# Side-chain substitutions in a minibinder against the GTP-binding protein Era

The target was a sequence listed as the GTP-binding protein Era from a Paracoccaceae bacterium, possibly a single domain of it. Its site comprised one face of an N-terminal helix, the adjoining loops and residues near the C-terminus.

Target sequence: MQDKSDVRITAEIWIAAYRASLERQGIPIYINKAGDKSAGAILVKVSTTGGHASLYHRVPNMNGQRFWTIFDTNAQEVINETINKQCSFDPDLWVLEIEDPKGRHLLDEFNF

Starting binder, 85 residues: RLRGLSERQQESFAEFLDKYVNELLEEEEEEAGERDEEERERRFRRRLREEASFLHSAFPLLFEDYSREEFIEEIERAVDRRRRQ

The two are predicted to dock like this:
Amino acid sequence: MQDKSDVRITAEIWIAAYRASLERQGIPIYINKAGDKSAGAILVKVSTTGGHASLYHRVPNMNGQRFWTIFDTNAQEVINETINKQCSFDPDLWVLEIEDPKGRHLLDEFNF
Amino acid sequence: RLRGLSERQQESFAEFLDKYVNELLEEEEEEAGERDEEERERRFRRRLREEASFLHSAFPLLFEDYSREEFIEEIERAVDRRRRQ
Repeated sequence: MQDKSDVRITAEIWIAAYRASLERQGIPIYINKAGDKSAGAILVKVSTTGGHASLYHRVPNMNGQRFWTIFDTNAQEVINETINKQCSFDPDLWVLEIEDPKGRHLLDEFNF
Repeated sequence: RLRGLSERQQESFAEFLDKYVNELLEEEEEEAGERDEEERERRFRRRLREEASFLHSAFPLLFEDYSREEFIEEIERAVDRRRRQ
């Protein structure tokens, strides 16, 4: 039995652990906009070469567990407009950005 | 621990540890009013171990060089150091 349902970590701690994980793989990550430290939702923008980016967010599954999925993949300018729109709706959002030619983000490697 | 890591890797891990330990201590202080200090301390240590264990499981790439027990011990040492200051 997995012991995860009774433990909640803050957004700030999750982000710090995620950054440390990426840095171990040589993948720098930037905080473009800080959100609510306790419960702010998180958008991850992954910029590749060629002026394109993918935007990731977390959604709940049928069991209430959250998983990362693509919100959109588009030209940088379109992704930036999407981010600005989401932030206008929810000022508590965190916006993180990875710049990696291979599009590595490691979000599928974490258990939560 | 930080052995074999670049300066950036060491800094990011240290920042994570610092933030986590500070958050644990802040949450413990918010539980003021517990009558039995020994029971309050036992509850804090149990929560610390449960949360550290969860973090270890949640970020396997971060903890490749740390067993669950090693990470828990590191957090406990960091808490003990902060409380002495």

The binder approached the site with two helices and the loop following helix 2. Each variant was built from and compared with the current lead, initially the starting design. All structures and binding effects were computed predictions, which only experiments could confirm.

## 1. F16L

The substitution F16L, in binder helix 1, scored below the starting design. Both side chains packed against target A16 and A17. Alanines leave a shallow surface on a helix, and the broad phenyl ring may have covered it more fully than leucine did.

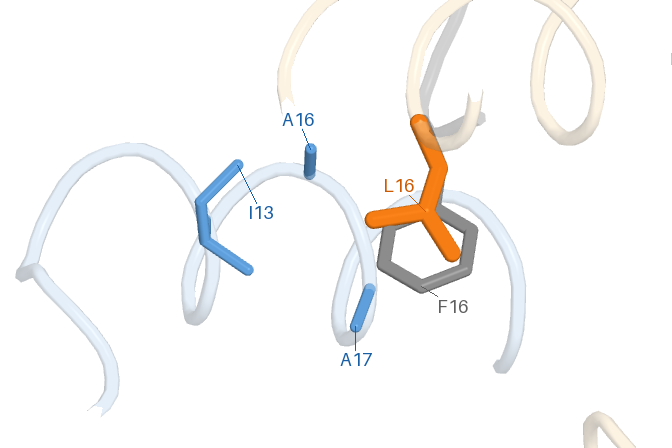
F16L near target I13, A16 and A17, with the old side chain gray, the new one orange and target residues blue. Only one of the repeated predictions is pictured each time, with dashes for its possible hydrogen bonds; the discussion ignores those that don't recur across predictions.

## 2. F13I

F13I, also in helix 1, scored below the current lead. Phenylalanine had only grazed target A20, and isoleucine only grazed target R24. Nearby, binder R8 lost its salt bridge and packing with target E23, and binder Q9 its hydrogen bond to that residue's backbone. New contacts from binder S12, F16 and K19 apparently did not compensate.

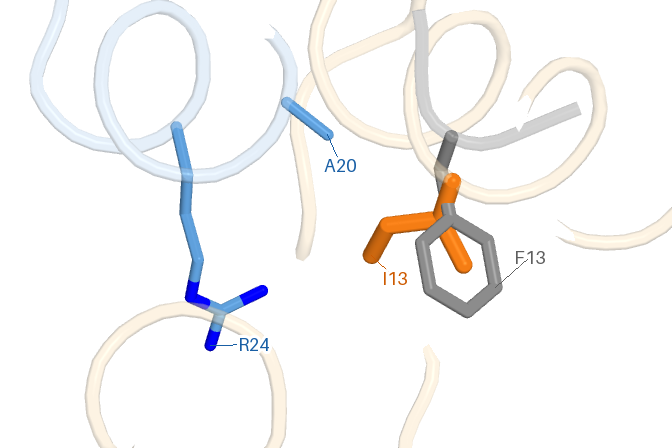
F13I beside target A20 and R24.

## 3. L5M, F16L, F59I and E64A

Combining L5M, F16L, F59I and E64A gave a variant that scored far below the current lead. No reliable binding arrangement was predicted. Binder F59 had packed against target W14, A17, Y18 and F110, a hydrophobic cluster that the shorter isoleucine might fill poorly. Binder E64's salt bridge to target R24 was also removed, so no single cause could be assigned.

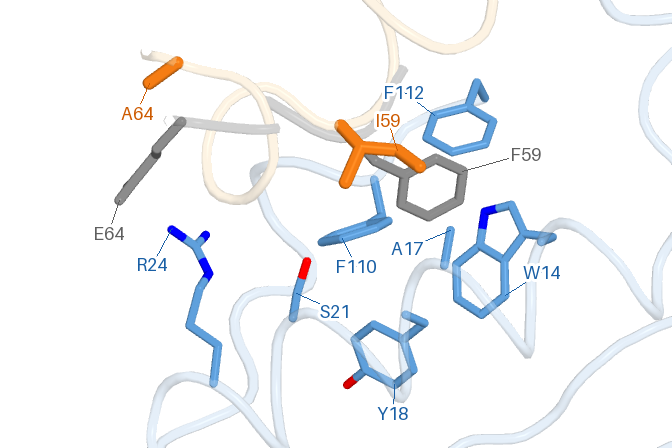
F59I and E64A with target W14, A17, Y18, S21, R24, F110 and F112.

## 4. K19I, A58Q, E64Q and D65G

With K19I, A58Q, E64Q and D65G, the design scored above the current lead and replaced it. In helix 1, I19 exchanged a salt bridge to target E12 for packing against target E12 and I13. In helix 2, Q58 packed on target F112, whereas alanine had made a backbone hydrogen bond to target N111.

The loop substitutions removed the salt bridges to target R24, which instead bonded to the backbone of binder L62 and Q64. Added packing may have outweighed the lost charge pairs, although no substitution was tested alone.

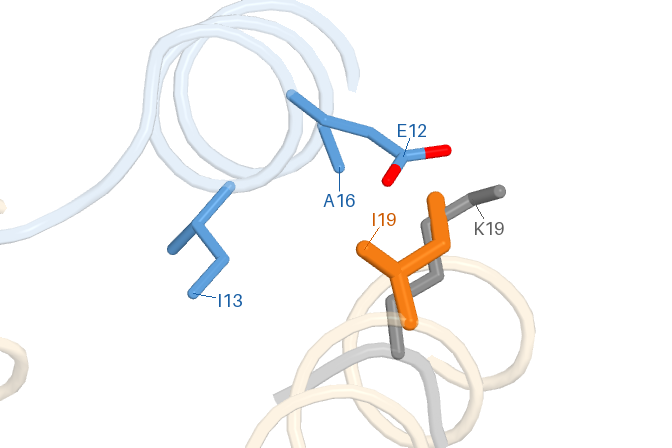
K19I against target E12, I13 and A16.

## 5. F16G

F16G scored far below the current lead. The prediction no longer settled on a convincing complex. Glycine removed the side chain covering target A16 and A17, and its flexibility also tends to destabilize helices; either effect could have contributed.

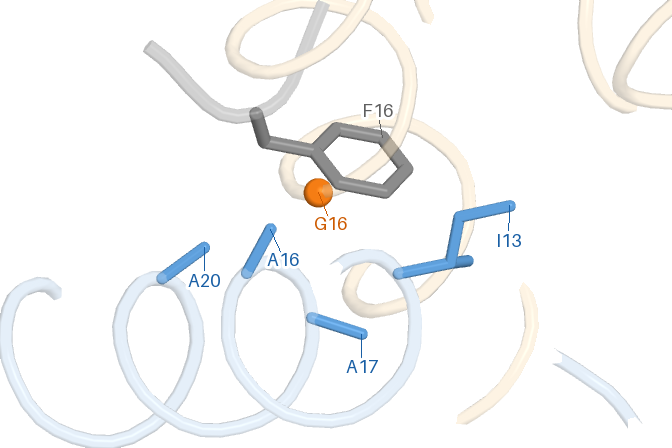
F16G opposite target I13, A16, A17 and A20.

## 6. E23H

The helix 1 substitution E23H scored above the current lead and was carried forward. Histidine kept the packing on target I13 but gave up glutamate's contacts with target T10, including a hydrogen bond. Binder Y20 regained contact with target I13, and binder Q64 bonded to target Q25. A largely neutral ring may have suited this spot better than a carboxylate, which had lain near the like-charged target E12 in the starting design.

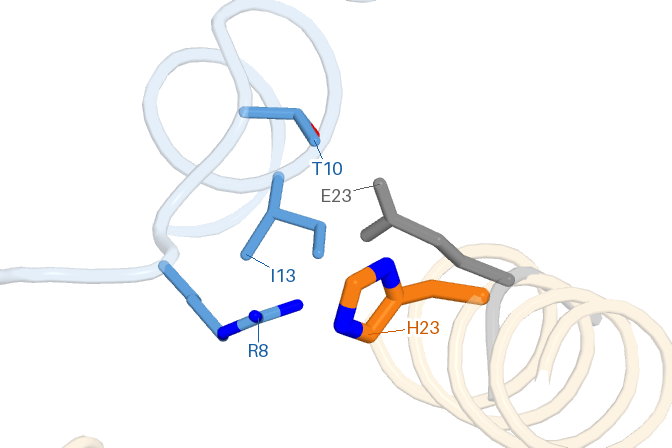
E23H near target R8, T10 and I13.

## 7. Y20L, E30R, E51L and F54L

A variant carrying Y20L, E30R, E51L and F54L scored above the current lead and succeeded it. In helix 2, L51 packed on target V7, where glutamate had lacked a stable contact, while L54 kept phenylalanine's contact with target I9 but not V7. Binder E50 also reached target V7.

In helix 1, L20 only brushed target I13, on which tyrosine had packed, and position 30 stayed off the interface. Better coverage of the target's hydrophobic N-terminal loop was a plausible explanation, but the individual effects were not separated.

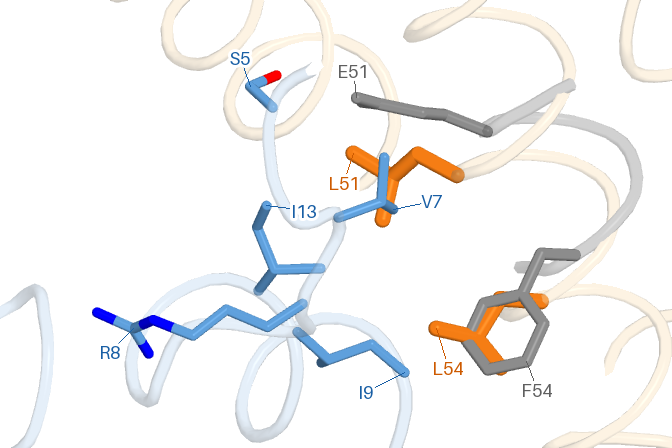
F54L and E51L alongside target S5, V7, R8, I9 and I13.

## 8. F16N, E39R, R46N and Q64E

Together, F16N, E39R, R46N and Q64E scored far below the current lead. The binder could not be placed with confidence. Positions 39, 46 and 64 had made little or no target contact, making F16N the likeliest cause: a small polar amide is a poor match for the methyl groups of target A16 and A17.

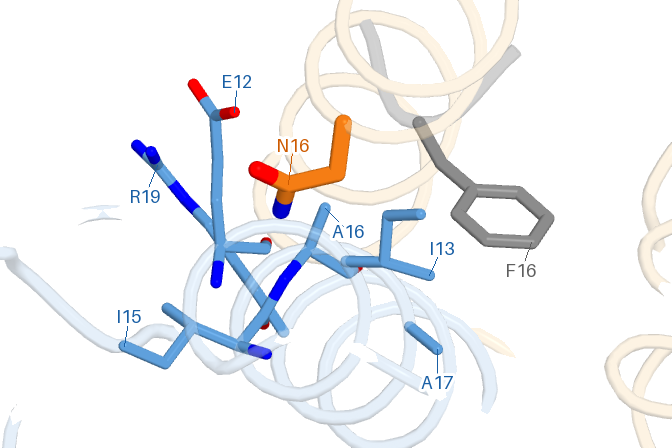
F16N, laid onto the earlier design's pose, with target E12, I13, I15, A16, A17 and R19.

## 9. S6T, I19K, H23Q and Q58I

The set S6T, I19K, H23Q and Q58I scored below the current lead. K19 restored the salt bridge to target E12 but lost the packing on target I13. Q23 added hydrogen bonds to target T10 and the backbone of target R8. I58 touched target F112 as glutamine had, and T6 made no lasting contact. The extra polar bonds brought no net gain, perhaps because they had to compete with water.

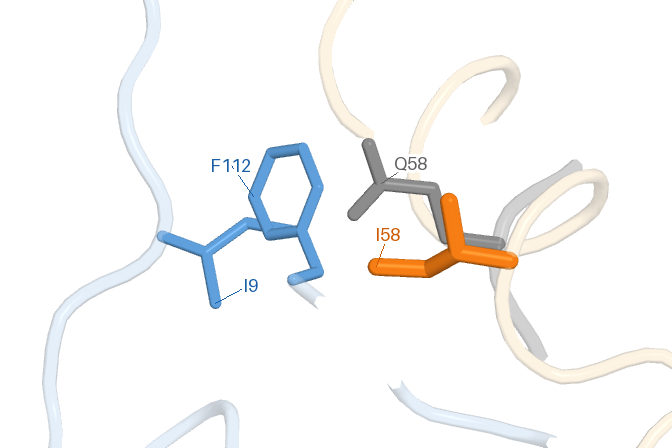
Q58I beside target I9 and F112.

## 10. R46K

R46K, in helix 2, scored about level with the current lead and was not kept. Arginine had skimmed target K4, whereas lysine formed a salt bridge with target D3. That pair lay near the target's N-terminus, where exposure and mobility probably limited its value.

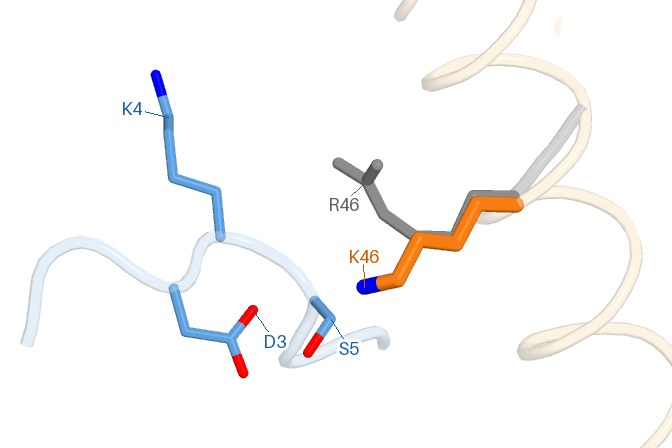
R46K near target D3, K4 and S5.

## 11. R46N

R46N likewise scored on a par with the current lead, which was retained. Asparagine made no persistent target contact. Neither charge nor length seemed to matter much here, suggesting that this substitution had not driven the decline in variant 8.

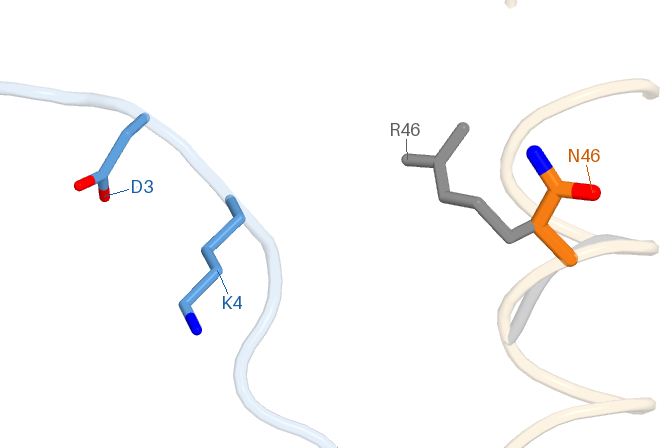
R46N with target D3 and K4.

## 12. L5M, S12R, F16L and L48I

Introducing L5M, S12R, F16L and L48I left the design roughly even with the current lead, and none was adopted. M5 still packed on target R24, L16 still covered target A16 and A17, and I48 stayed off the interface. R12 extended its packing to target R19 but brought like charges together, and binder E15 lost its salt bridge to that arginine. The cost of F16L seen in variant 1 may have been offset, or been smaller in this background.

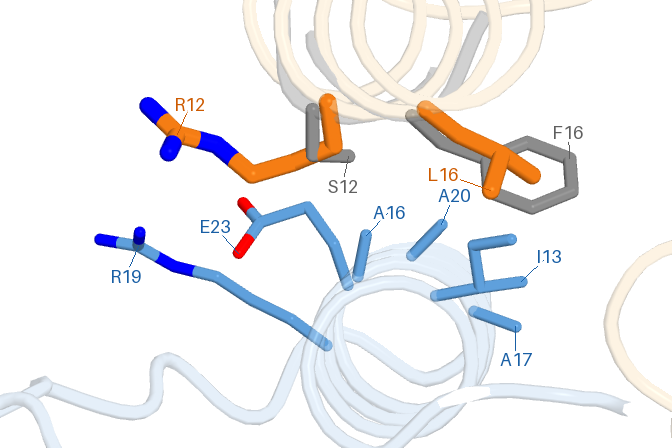
S12R and F16L facing target I13, A16, A17, R19, A20 and E23.

## 13. R8E, I19V, L55I and L62Q

The variant with R8E, I19V, L55I and L62Q scored far below the current lead. Charge reversal at binder position 8 removed the salt bridge to target E23. V19 moved from target E12 and I13 to A16, and I55 kept target I9 but lost I13. Binder L62 had packed on target A17, A20 and S21 and bonded through its backbone to target R24; polar Q62 made only glancing contacts. The loss of nonpolar packing probably mattered, though the substitutions could not be judged individually.

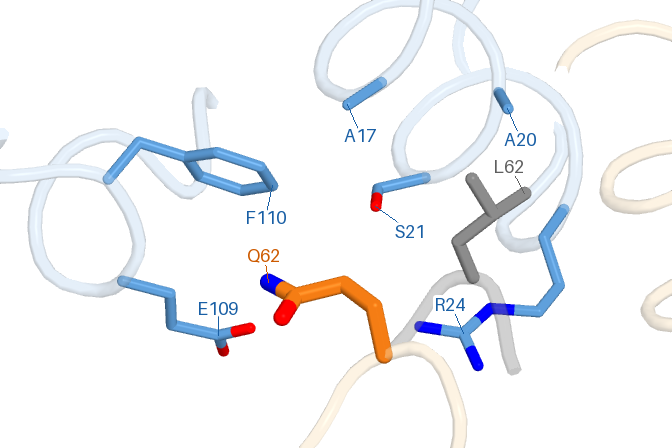
L62Q among target A17, A20, S21, R24, E109 and F110.

## 14. F16G, I19L, F59I and Q64L

F16G, I19L, F59I and Q64L jointly scored far below the current lead. No dependable model of the complex emerged. The variant lacked both the ring over target A16 and A17 and the ring against the target's aromatic cluster. Since F16G alone had produced a similar result, little could be learned about the other substitutions.

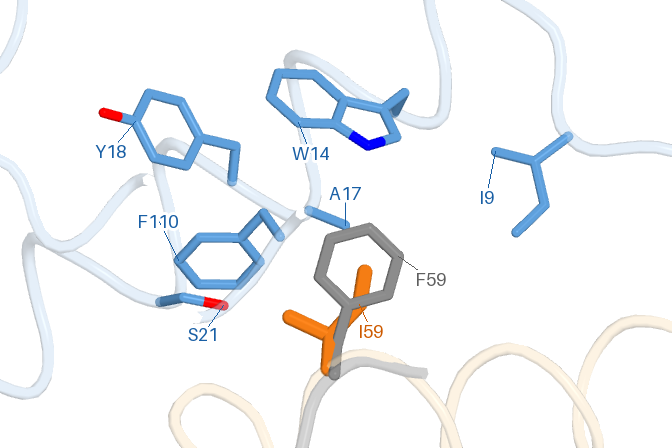
F59I, laid onto the earlier design's pose, with target I9, W14, A17, Y18, S21 and F110.

## 15. R43K

For R43K, in helix 2, the design scored about the same as the current lead, which stayed in place. Arginine's marginal contact with target K4 disappeared, consistent with a peripheral position that contributed little.

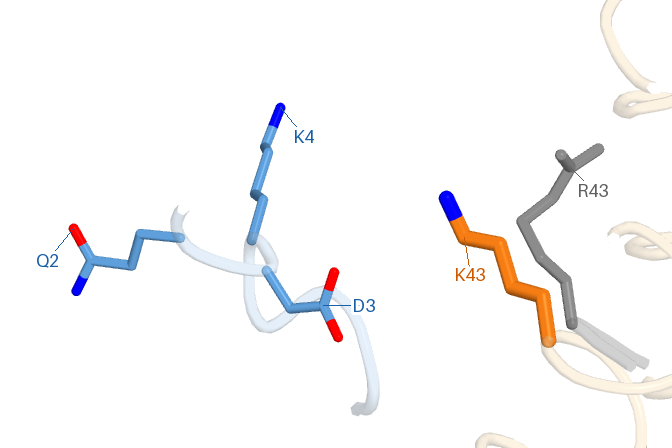
R43K near target Q2, D3 and K4.

## 16. Q9E, F16L, Q58A and L61K

The combination of Q9E, F16L, Q58A and L61K scored comparably to the current lead and was not carried forward. E9 traded hydrogen bonds to the backbone of target E23 and R24 for a salt bridge with R24. In the loop, K61 formed a salt bridge with target E109 and packed on target Q25. L16 and A58 kept their predecessors' partners. The new charge pairs may have balanced small losses elsewhere.

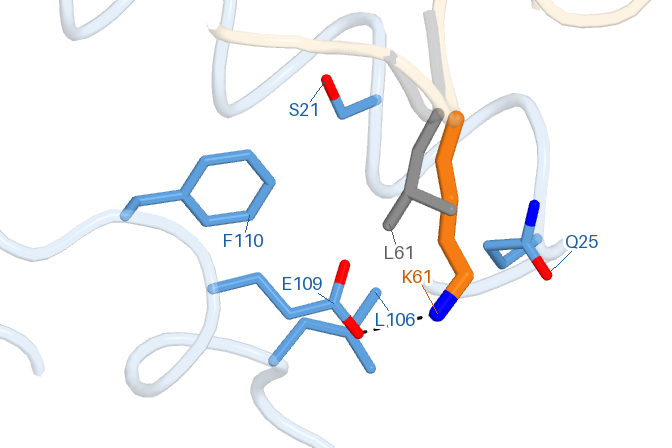
L61K with target S21, Q25, L106, E109 and F110.

## 17. E15K, F16Y, F59Y and L62Y

With E15K, F16Y, F59Y and L62Y, the design scored far below the current lead. Its position on the target was left uncertain. E15K put a positive charge where glutamate had paired with target R19. The tyrosines brought hydroxyl groups and extra bulk to positions that converged on target A17, possibly crowding this nonpolar center, but none was tested separately.

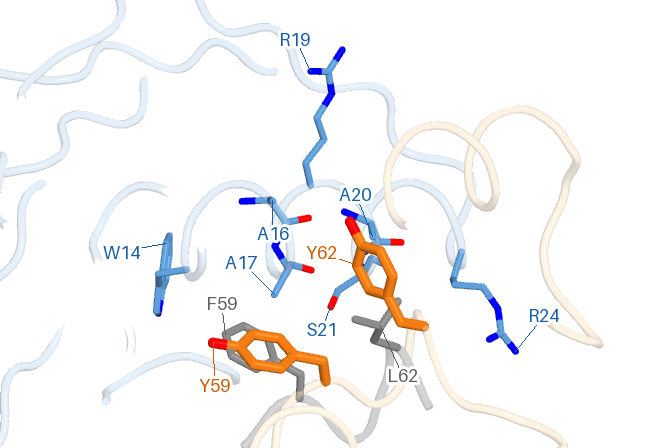
F59Y and L62Y, laid onto the earlier design's pose, with target W14, A16, A17, R19, A20, S21 and R24.

## The best design and the target's preferences

Variant 7 was the best overall and scored far above the starting design, with a confidently predicted interface. It carried K19I, Y20L, E23H, E30R, E51L, F54L, A58Q, E64Q and D65G.

Final sequence: RLRGLSERQQESFAEFLDILVNHLLEEEEREAGERDEEERERRFRRRLRELASLLHSQFPLLFQGYSREEFIEEIERAVDRRRRQ

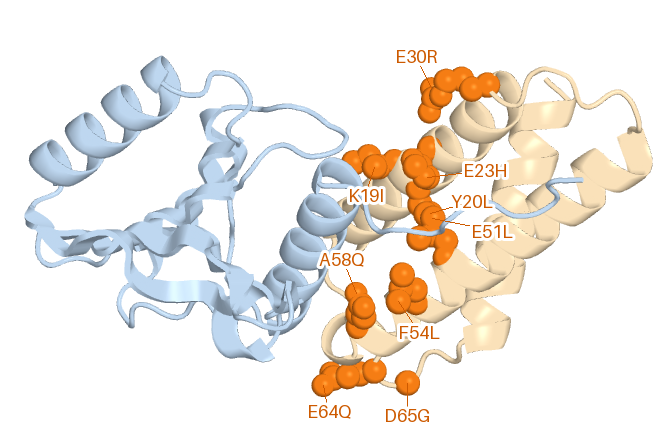
The final complex, with the target pale blue, the binder pale orange and side chains that differ from the start as orange spheres.

The predictions favored a nonpolar center: binder F16 over target A16 and A17, binder F59 against target W14, A17, Y18 and F110, and binder L62 on target A17, A20 and S21. Leucine at position 16 was unfavorable alone but tolerated in some combinations. The evidence for F59 and L62 came only from multiple substitutions.

Beside this center, the preferred designs had aliphatic I19, L51, L54 and L55 covering target V7, I9 and I13, with histidine rather than glutamate at binder position 23. At the rim, they kept F13 and paired binder R8 with target E23 and binder E15 with target R19. Additional salt bridges brought no evident benefit, and positions 43 and 46 tolerated the changes tried. The predictions argued against glycine at position 16 and, less directly, against polar or ill-fitting residues at 16, 59 and 62 or reversed charges at 8 and 15.